# Side-chain replacements in a minibinder against human secretoglobin family 1D member 2

Target, human secretoglobin family 1D member 2: EFCPALVSELLDFFFISEPLFKLSLAKFDAPPEAVAAKLGVKRCTDQMSLQKRSLIAEVLVKILKKCSV

Starting minibinder: MSEREKLIKELLKYAKEFRKEAIKKFKKEKIKEKLLALFIGAYLGYIAIAYMGDTNEQLKDAIENIKEFLKFVKKIN

Modelled complex:
Amino acid sequence: EFCPALVSELLDFFFISEPLFKLSLAKFDAPPEAVAAKLGVKRCTDQMSLQKRSLIAEVLVKILKKCSV
Amino acid sequence: MSEREKLIKELLKYAKEFRKEAIKKFKKEKIKEKLLALFIGAYLGYIAIAYMGDTNEQLKDAIENIKEFLKFVKKIN
Repeated sequence: EFCPALVSELLDFFFISEPLFKLSLAKFDAPPEAVAAKLGVKRCTDQMSLQKRSLIAEVLVKILKKCSV
Repeated sequence: MSEREKLIKELLKYAKEFRKEAIKKFKKEKIKEKLLALFIGAYLGYIAIAYMGDTNEQLKDAIENIKEFLKFVKKIN
């Protein structure tokens, strides 16, 4: 389902290591090109401080509480 | 307008196009819910960089990344 998958992916994206995140993407059955690009985005966001990533994730989770699909 | 502001606007422009393409592919049944969720998660990552990224280099890297990702999304049939 869309909303649970998005929330799960979001939390993994901000909080787990890149190698573990790559493994977690298996559940999305995504093409290799999409996996590579998603890892690229994570490398960009991992350059931000943990404080910034935590703040962003908190805001996004609150927004996604309204996700109803 | 500063280089940073130009880079933020460019990244946001590509992010909007990326989101639009991802939703279009889902509505046309070219991708399913799980892949859409992965794409929307990437979109949120690009938005996070646009608003809270630390350096021009980070913004430039994100722009290059989203340009390649967008090309891939547009090719999905």

All structures and outcomes described here were predicted by computer, and none was measured.

## Round 1: Leu38Phe

Leu38Phe in the binder was expected to make little difference. Leu38, on helix 2, lay against target Phe28 and Lys38, with a backbone hydrogen bond to the latter. Phenylalanine kept these contacts and also reached target Leu25, Ala30, Ala34 and Val35. Touching more surface brought no evident benefit, so the starting design remained the template, the best design so far and the basis for the next round.

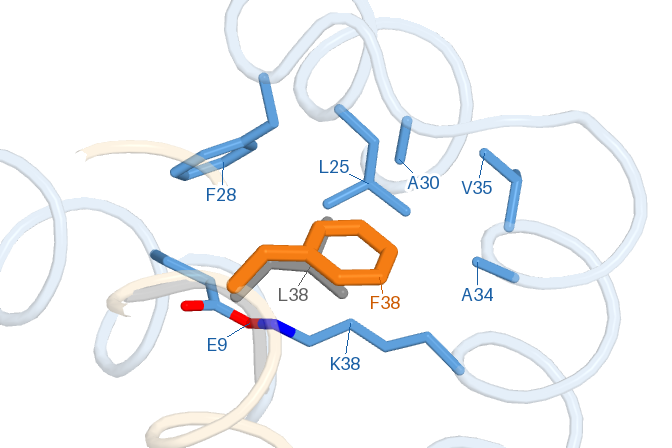
Leu38Phe, with the old side chain in gray, the new one in orange and target residues, including Leu25, Phe28 and Lys38, in blue. Only one of the repeated predictions is pictured each time, with dashes for its possible hydrogen bonds; the text counts only contacts that most of the models share.

## Round 2: Ala42Asp, Gln58His and Phe72Val

Together, Ala42Asp, Gln58His and Phe72Val were expected to hurt. In the template, Ala42 grazed target Lys38 and Val41, Gln58 hydrogen-bonded to the backbone of target Cys44, and Phe72 covered target Pro31, Glu33 and Ala34. The variant could not be placed reliably, leaving its contacts unknown. Burying a charge or losing the aromatic ring may have been costly, and the set was dropped.

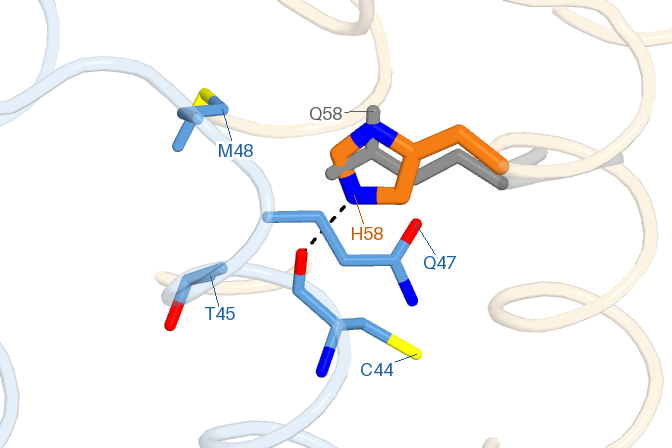
Gln58His beside target Cys44, Thr45, Gln47 and Met48.

## Round 3: Ala37Ile

Ala37Ile was expected to help greatly, and it entered the template. Alanine had touched target Phe2, Ala5 and Leu6; isoleucine retained them and extended to target Phe28. Its larger, branched side chain probably filled hydrophobic space that a methyl group left empty. Elsewhere, binder Lys34 gained a salt bridge with target Asp29, and binder Leu44 reached target Leu10.

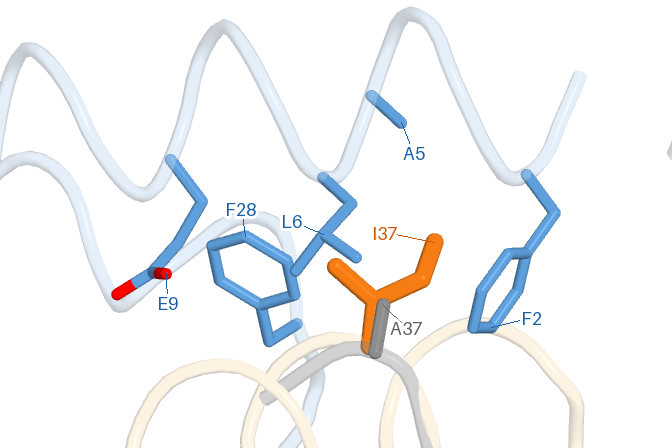
Ala37Ile among target Phe2, Ala5, Leu6 and Phe28.

## Round 4: Glu33Lys, Ile49Val and Gln58Asn

No appreciable change was expected from Glu33Lys, Ile49Val and Gln58Asn, so the template stood. Binder residue 33 leaned on target Phe2 with either charge. The smaller Val49 stayed on target Cys44 but traded Thr45 for Met48, while Asn58 preserved the hydrogen bond to the target Cys44 backbone. A shorter amide could apparently reach the same partner.

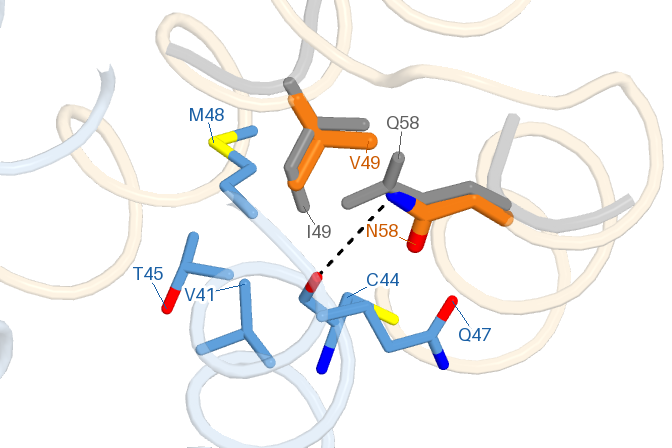
Ile49Val and Gln58Asn near target Cys44, Thr45, Gln47 and Met48.

## Round 5: Lys34Leu and Ile40Leu

The pair Lys34Leu and Ile40Leu was expected to hurt badly and was set aside. Lys34 had rested on target Phe28 and paired with target Asp29, while Ile40 met target Phe2 and Leu6. No dependable arrangement of the new complex emerged. Leucine cannot form a salt bridge, and it branches differently from isoleucine, so either replacement could have been responsible.

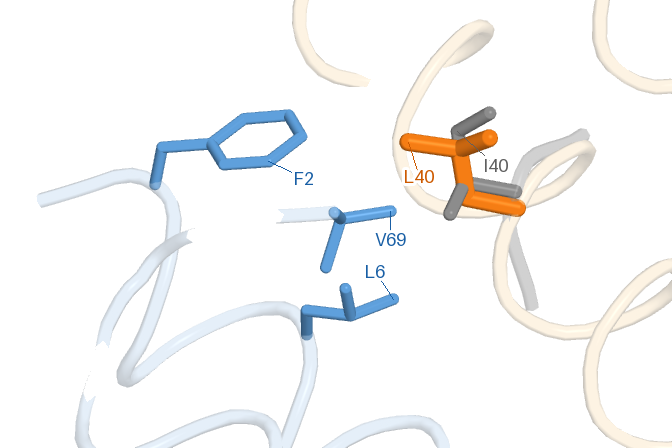
Ile40Leu with target Phe2, Leu6 and Val69.

## Round 6: Met52Gly and Gln58Asn

Met52Gly with Gln58Asn was expected to help, and both were carried forward. Glycine gave up methionine's packing against target Lys52 and Ile56 but kept the backbone hydrogen bond to that lysine. Asn58 maintained the bond to the target Cys44 backbone and added close contact with target Cys44 and Gln47. Binder Leu44 gained target Leu6 and Leu64, although binder Lys34 lost its salt bridge. Shorter side chains may have let the helices settle more snugly, but neither replacement was tested alone.

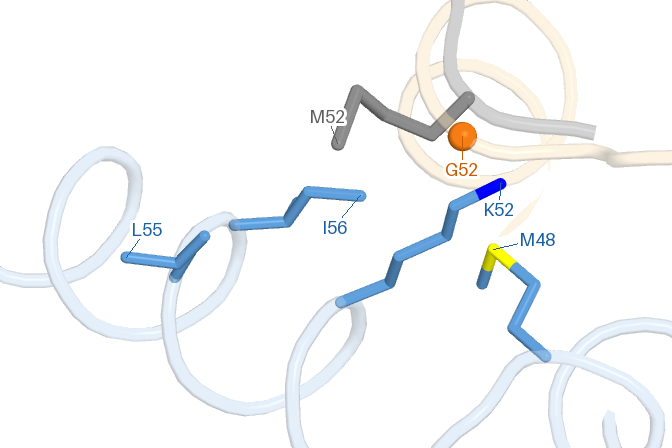
Met52Gly facing target Met48, Lys52, Leu55 and Ile56.

## Round 7: Ala42Ile, Gly52Leu and Asn65Met

Combining Ala42Ile, Gly52Leu and Asn65Met was expected to hurt severely. Ala42 had sat at the edge of target Lys38 and Val41, Gly52 had bonded through its backbone to target Lys52, and Asn65 had hydrogen-bonded to the backbone of target Ala37. The variant's position on the target was uncertain. Each replacement added bulk, and methionine lacks asparagine's amide, so crowding or a lost bond were plausible causes. None was kept.

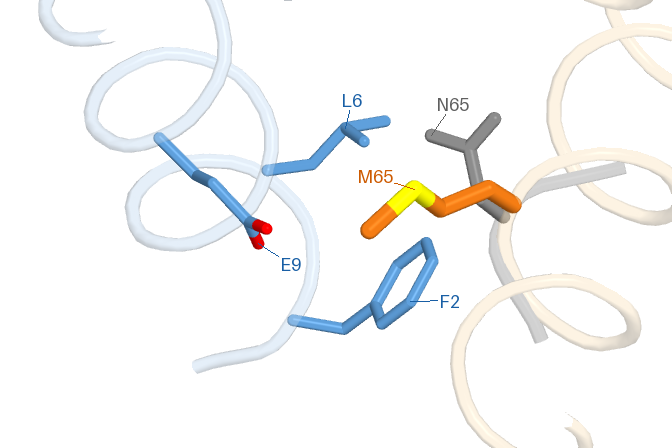
Asn65Met, with the old binder laid onto the new pose, near target Phe2, Leu6 and Glu9.

## Round 8: Leu35Asp, Leu36Asp and Val73Ile

Leu35Asp, Leu36Asp and Val73Ile were expected to hurt a great deal, leaving the template unchanged. Leu35 had covered target Ala30 and Pro31, and Leu36 had touched target Phe2, whereas Val73 had no consistent partner. The model found no trustworthy placement for the variant. Carboxylates are costly to remove from water and likely suited these nonpolar surfaces poorly, though their effect was not isolated.

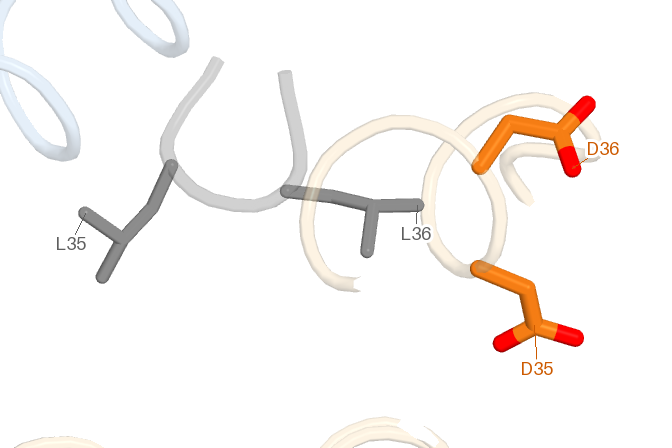
Leu35Asp and Leu36Asp, with the old binder laid onto the new pose and no target residue close enough to draw.

## Round 9: Ile37Ala

The reversal Ile37Ala was expected to hurt sharply, so isoleucine stayed. Where Ile37 had spanned target Phe2, Ala5, Leu6 and Phe28, alanine reached only Phe2. Binder Lys34 also lost target Phe28, and binder Leu44 lost target Leu6 and Leu10. Read alongside round 3, this suggested that Ile37 both filled a hydrophobic space and held the surrounding helix against the target.

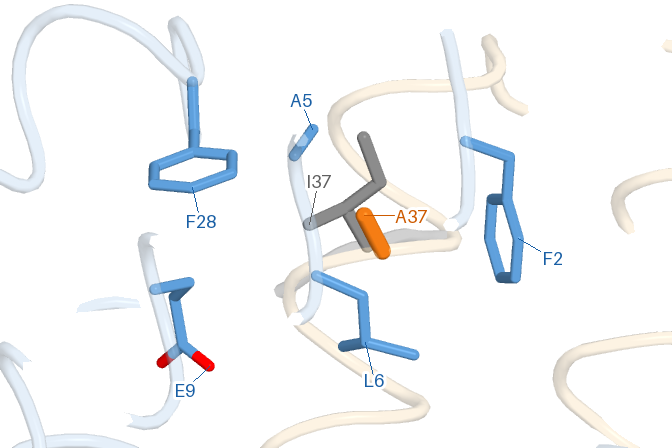
Ile37Ala beside target Phe2, Ala5, Leu6 and Phe28.

## Round 10: Glu33Lys, Leu44Phe and Gly53Ala

As a group, Glu33Lys, Leu44Phe and Gly53Ala were expected to help, and all three joined the template. Their partners did not change: residue 33 touched target Phe2, residue 44 met target Leu6, Leu10, Leu60 and Leu64, and loop residue 53 brushed target Met48. Phenylalanine may have filled the leucine cluster more fully, or alanine may have stiffened the loop, but the contacts alone did not explain the gain.

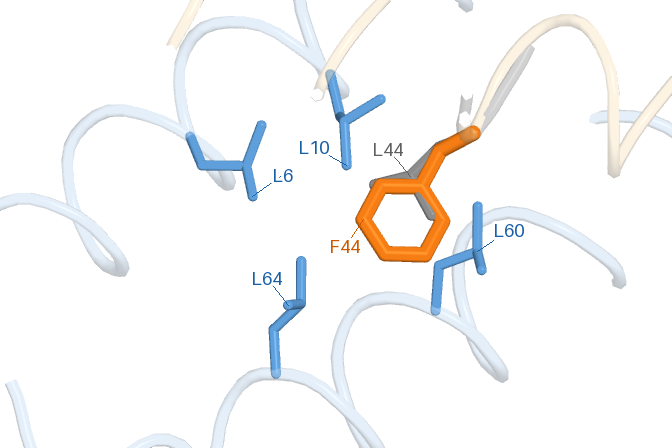
Leu44Phe among target Leu6, Leu10, Leu60 and Leu64.

## Round 11: Asn58Leu

Asn58Leu, on helix 3, was expected neither to help nor to hurt. Leucine still lay against target Cys44 and Gln47 but could not make asparagine's hydrogen bond to the Cys44 backbone. That bond therefore seemed dispensable, perhaps because nonpolar packing compensated for it. The template retained Asn58.

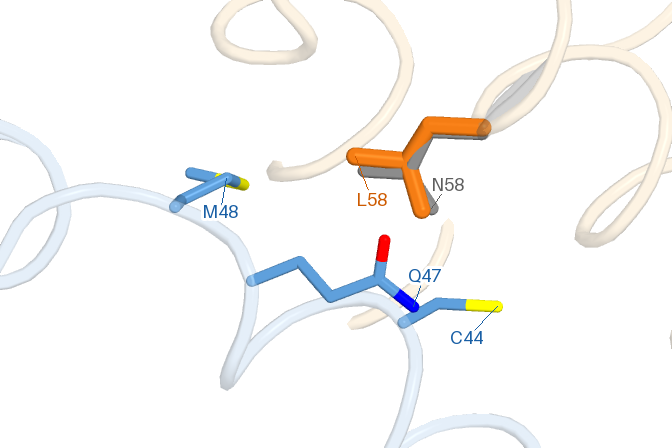
Asn58Leu next to target Cys44, Gln47 and Met48.

## Round 12: Lys33Glu, Lys34Asn and Leu36Ala

Lys33Glu, Lys34Asn and Leu36Ala were expected to hurt and were not adopted. Binder residues 33 and 36 still touched target Phe2, and Asn34 stayed on target Phe28 while adding a hydrogen bond to the backbone of target Lys27. Farther away, binder Phe69 lost target Ala34. Shorter side chains at 34 and 36 may have buried less surface, though no single replacement could be blamed.

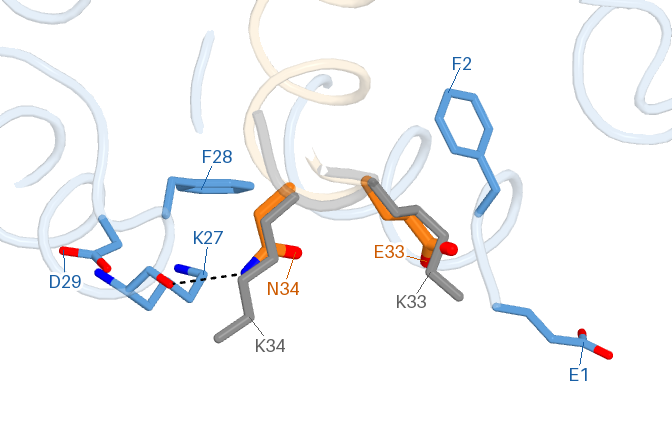
Lys34Asn and Lys33Glu near target Glu1, Phe2, Lys27, Phe28 and Asp29.

## Round 13: Leu38Asn

On its own, Leu38Asn was expected to hurt greatly, and leucine was retained. Asparagine kept the contacts with target Phe28 and Lys38, including the backbone hydrogen bond, but binder Ile40 lost target Phe2 and binder Phe44 lost target Leu6. Since asparagine resembles leucine in shape, the likely problem was a polar amide at a site suited to hydrocarbon.

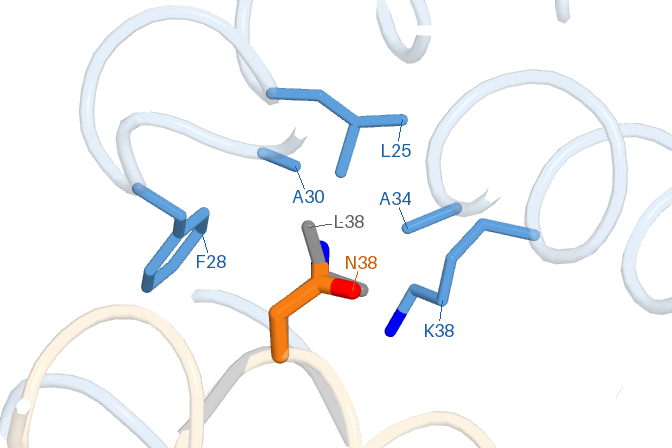
Leu38Asn with target Leu25, Phe28, Ala30 and Lys38.

## Round 14: Lys33Leu, Ile47Leu and Ile49Val

The expected effect of Lys33Leu, Ile47Leu and Ile49Val was roughly neutral, and the template stayed as it was. Leu33 touched target Phe2 as lysine had, residue 47 still lacked a steady target partner, and Val49 kept isoleucine's contacts with target Cys44 and Thr45. As in round 4, binder positions 33 and 49 appeared tolerant.

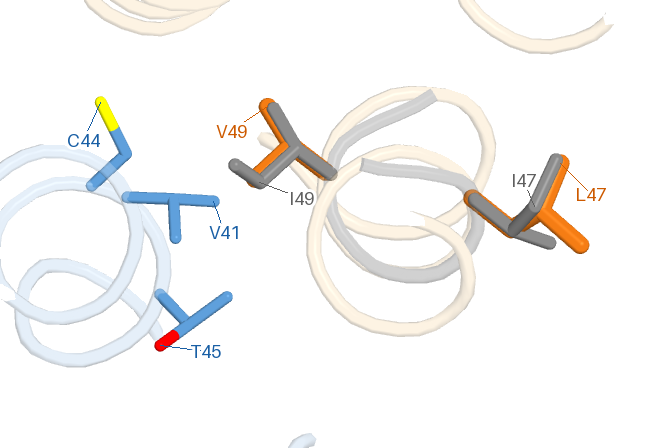
Ile49Val and Ile47Leu with target Val41, Cys44 and Thr45.

## Round 15: Gly41Ser

Gly41Ser, on helix 2, was expected to hurt. Glycine had only skimmed target Leu6, Glu9, Leu10 and Lys38. Serine formed hydrogen bonds to target Glu9 and Lys38, yet binder Ile40 lost target Phe2 and binder Phe44 lost target Leu6. Even a small side chain may have crowded this close approach, costing more than the new bonds returned. Glycine stayed in the template.

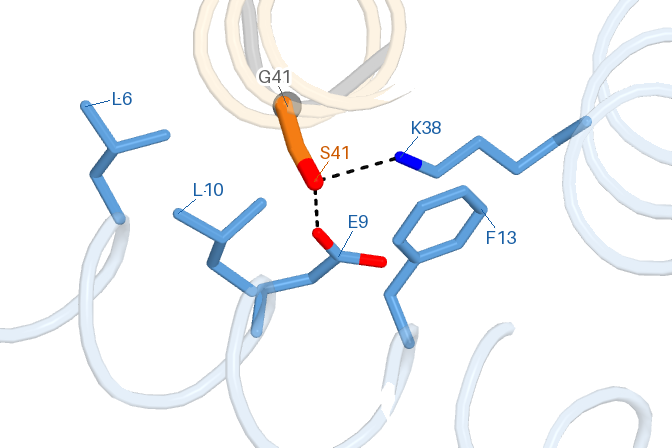
Gly41Ser among target Leu6, Glu9, Leu10, Phe13 and Lys38.

## Round 16: Leu38Val

Little change was expected from Leu38Val, so the template kept leucine. Valine preserved the contacts with target Phe28 and Lys38 and the backbone hydrogen bond. Binder Ile40 and Phe44 lost the same contacts as in round 13, this time without a penalty, which pointed to polarity as the trouble with Asn38.

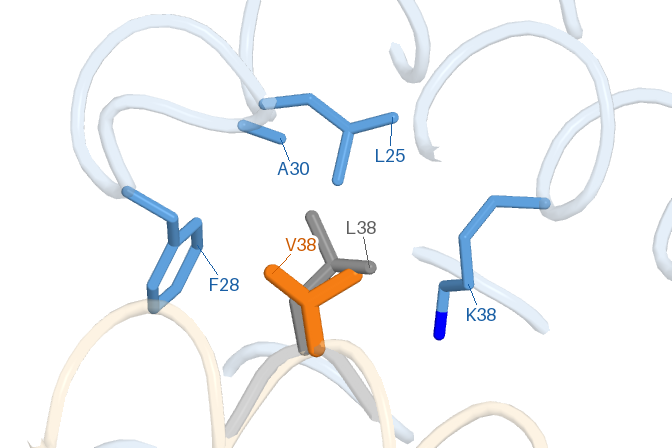
Leu38Val beside target Leu25, Phe28, Ala30 and Lys38.

## The final design

The best design overall was the template from round 10: MSEREKLIKELLKYAKEFRKEAIKKFKKEKIKKKLLILFIGAYFGYIAIAYGADTNENLKDAIENIKEFLKFVKKIN

It carried Glu33Lys, Ala37Ile, Leu44Phe, Met52Gly, Gly53Ala and Gln58Asn. Together these were expected to help greatly relative to the start, and the interface was predicted with confidence.

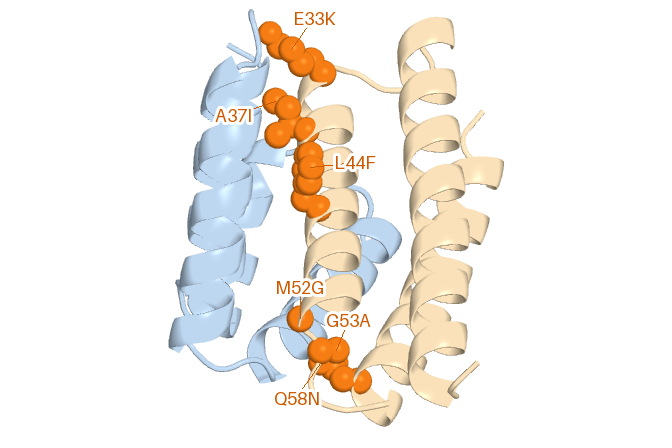
The final complex, with the target in pale blue, the binder in pale orange and side chains that differ from the start as orange spheres.

## What this target wants from a binder

The predictions favored a largely hydrophobic face on binder helix 2. The clearest preference was for isoleucine over alanine at 37, against target Phe2, Ala5, Leu6 and Phe28. Binder position 38 called for a nonpolar side chain, with valine, leucine and phenylalanine faring alike, and position 41 did better with glycine than serine. Phe44 in the target's leucine cluster, and Gly52 at the end of the helix, belonged to favored combinations, although neither was tested alone.

Around this core, binder Lys34, Leu35, Leu36 and Ile40 covered the target surface near Phe2, Phe28 and Pro31, while binder Asp54 paired with target Lys52. Helix 3 contributed hydrogen bonds through Asn58 and Asn65 and aromatic packing through Phe69 and Phe72. Binder position 58 also accepted leucine, and positions 33 and 49 seemed accommodating.

The predictions argued most directly against alanine at 37, a polar amide at 38 and serine at 41. Evidence from combined replacements also counseled against aspartate at 35, 36 or 42, added bulk at 42, 52 and 65, and disturbing Lys34, Leu36, Ile40 or Phe72. Overall, they favored well-fitted nonpolar packing over extra hydrogen bonds.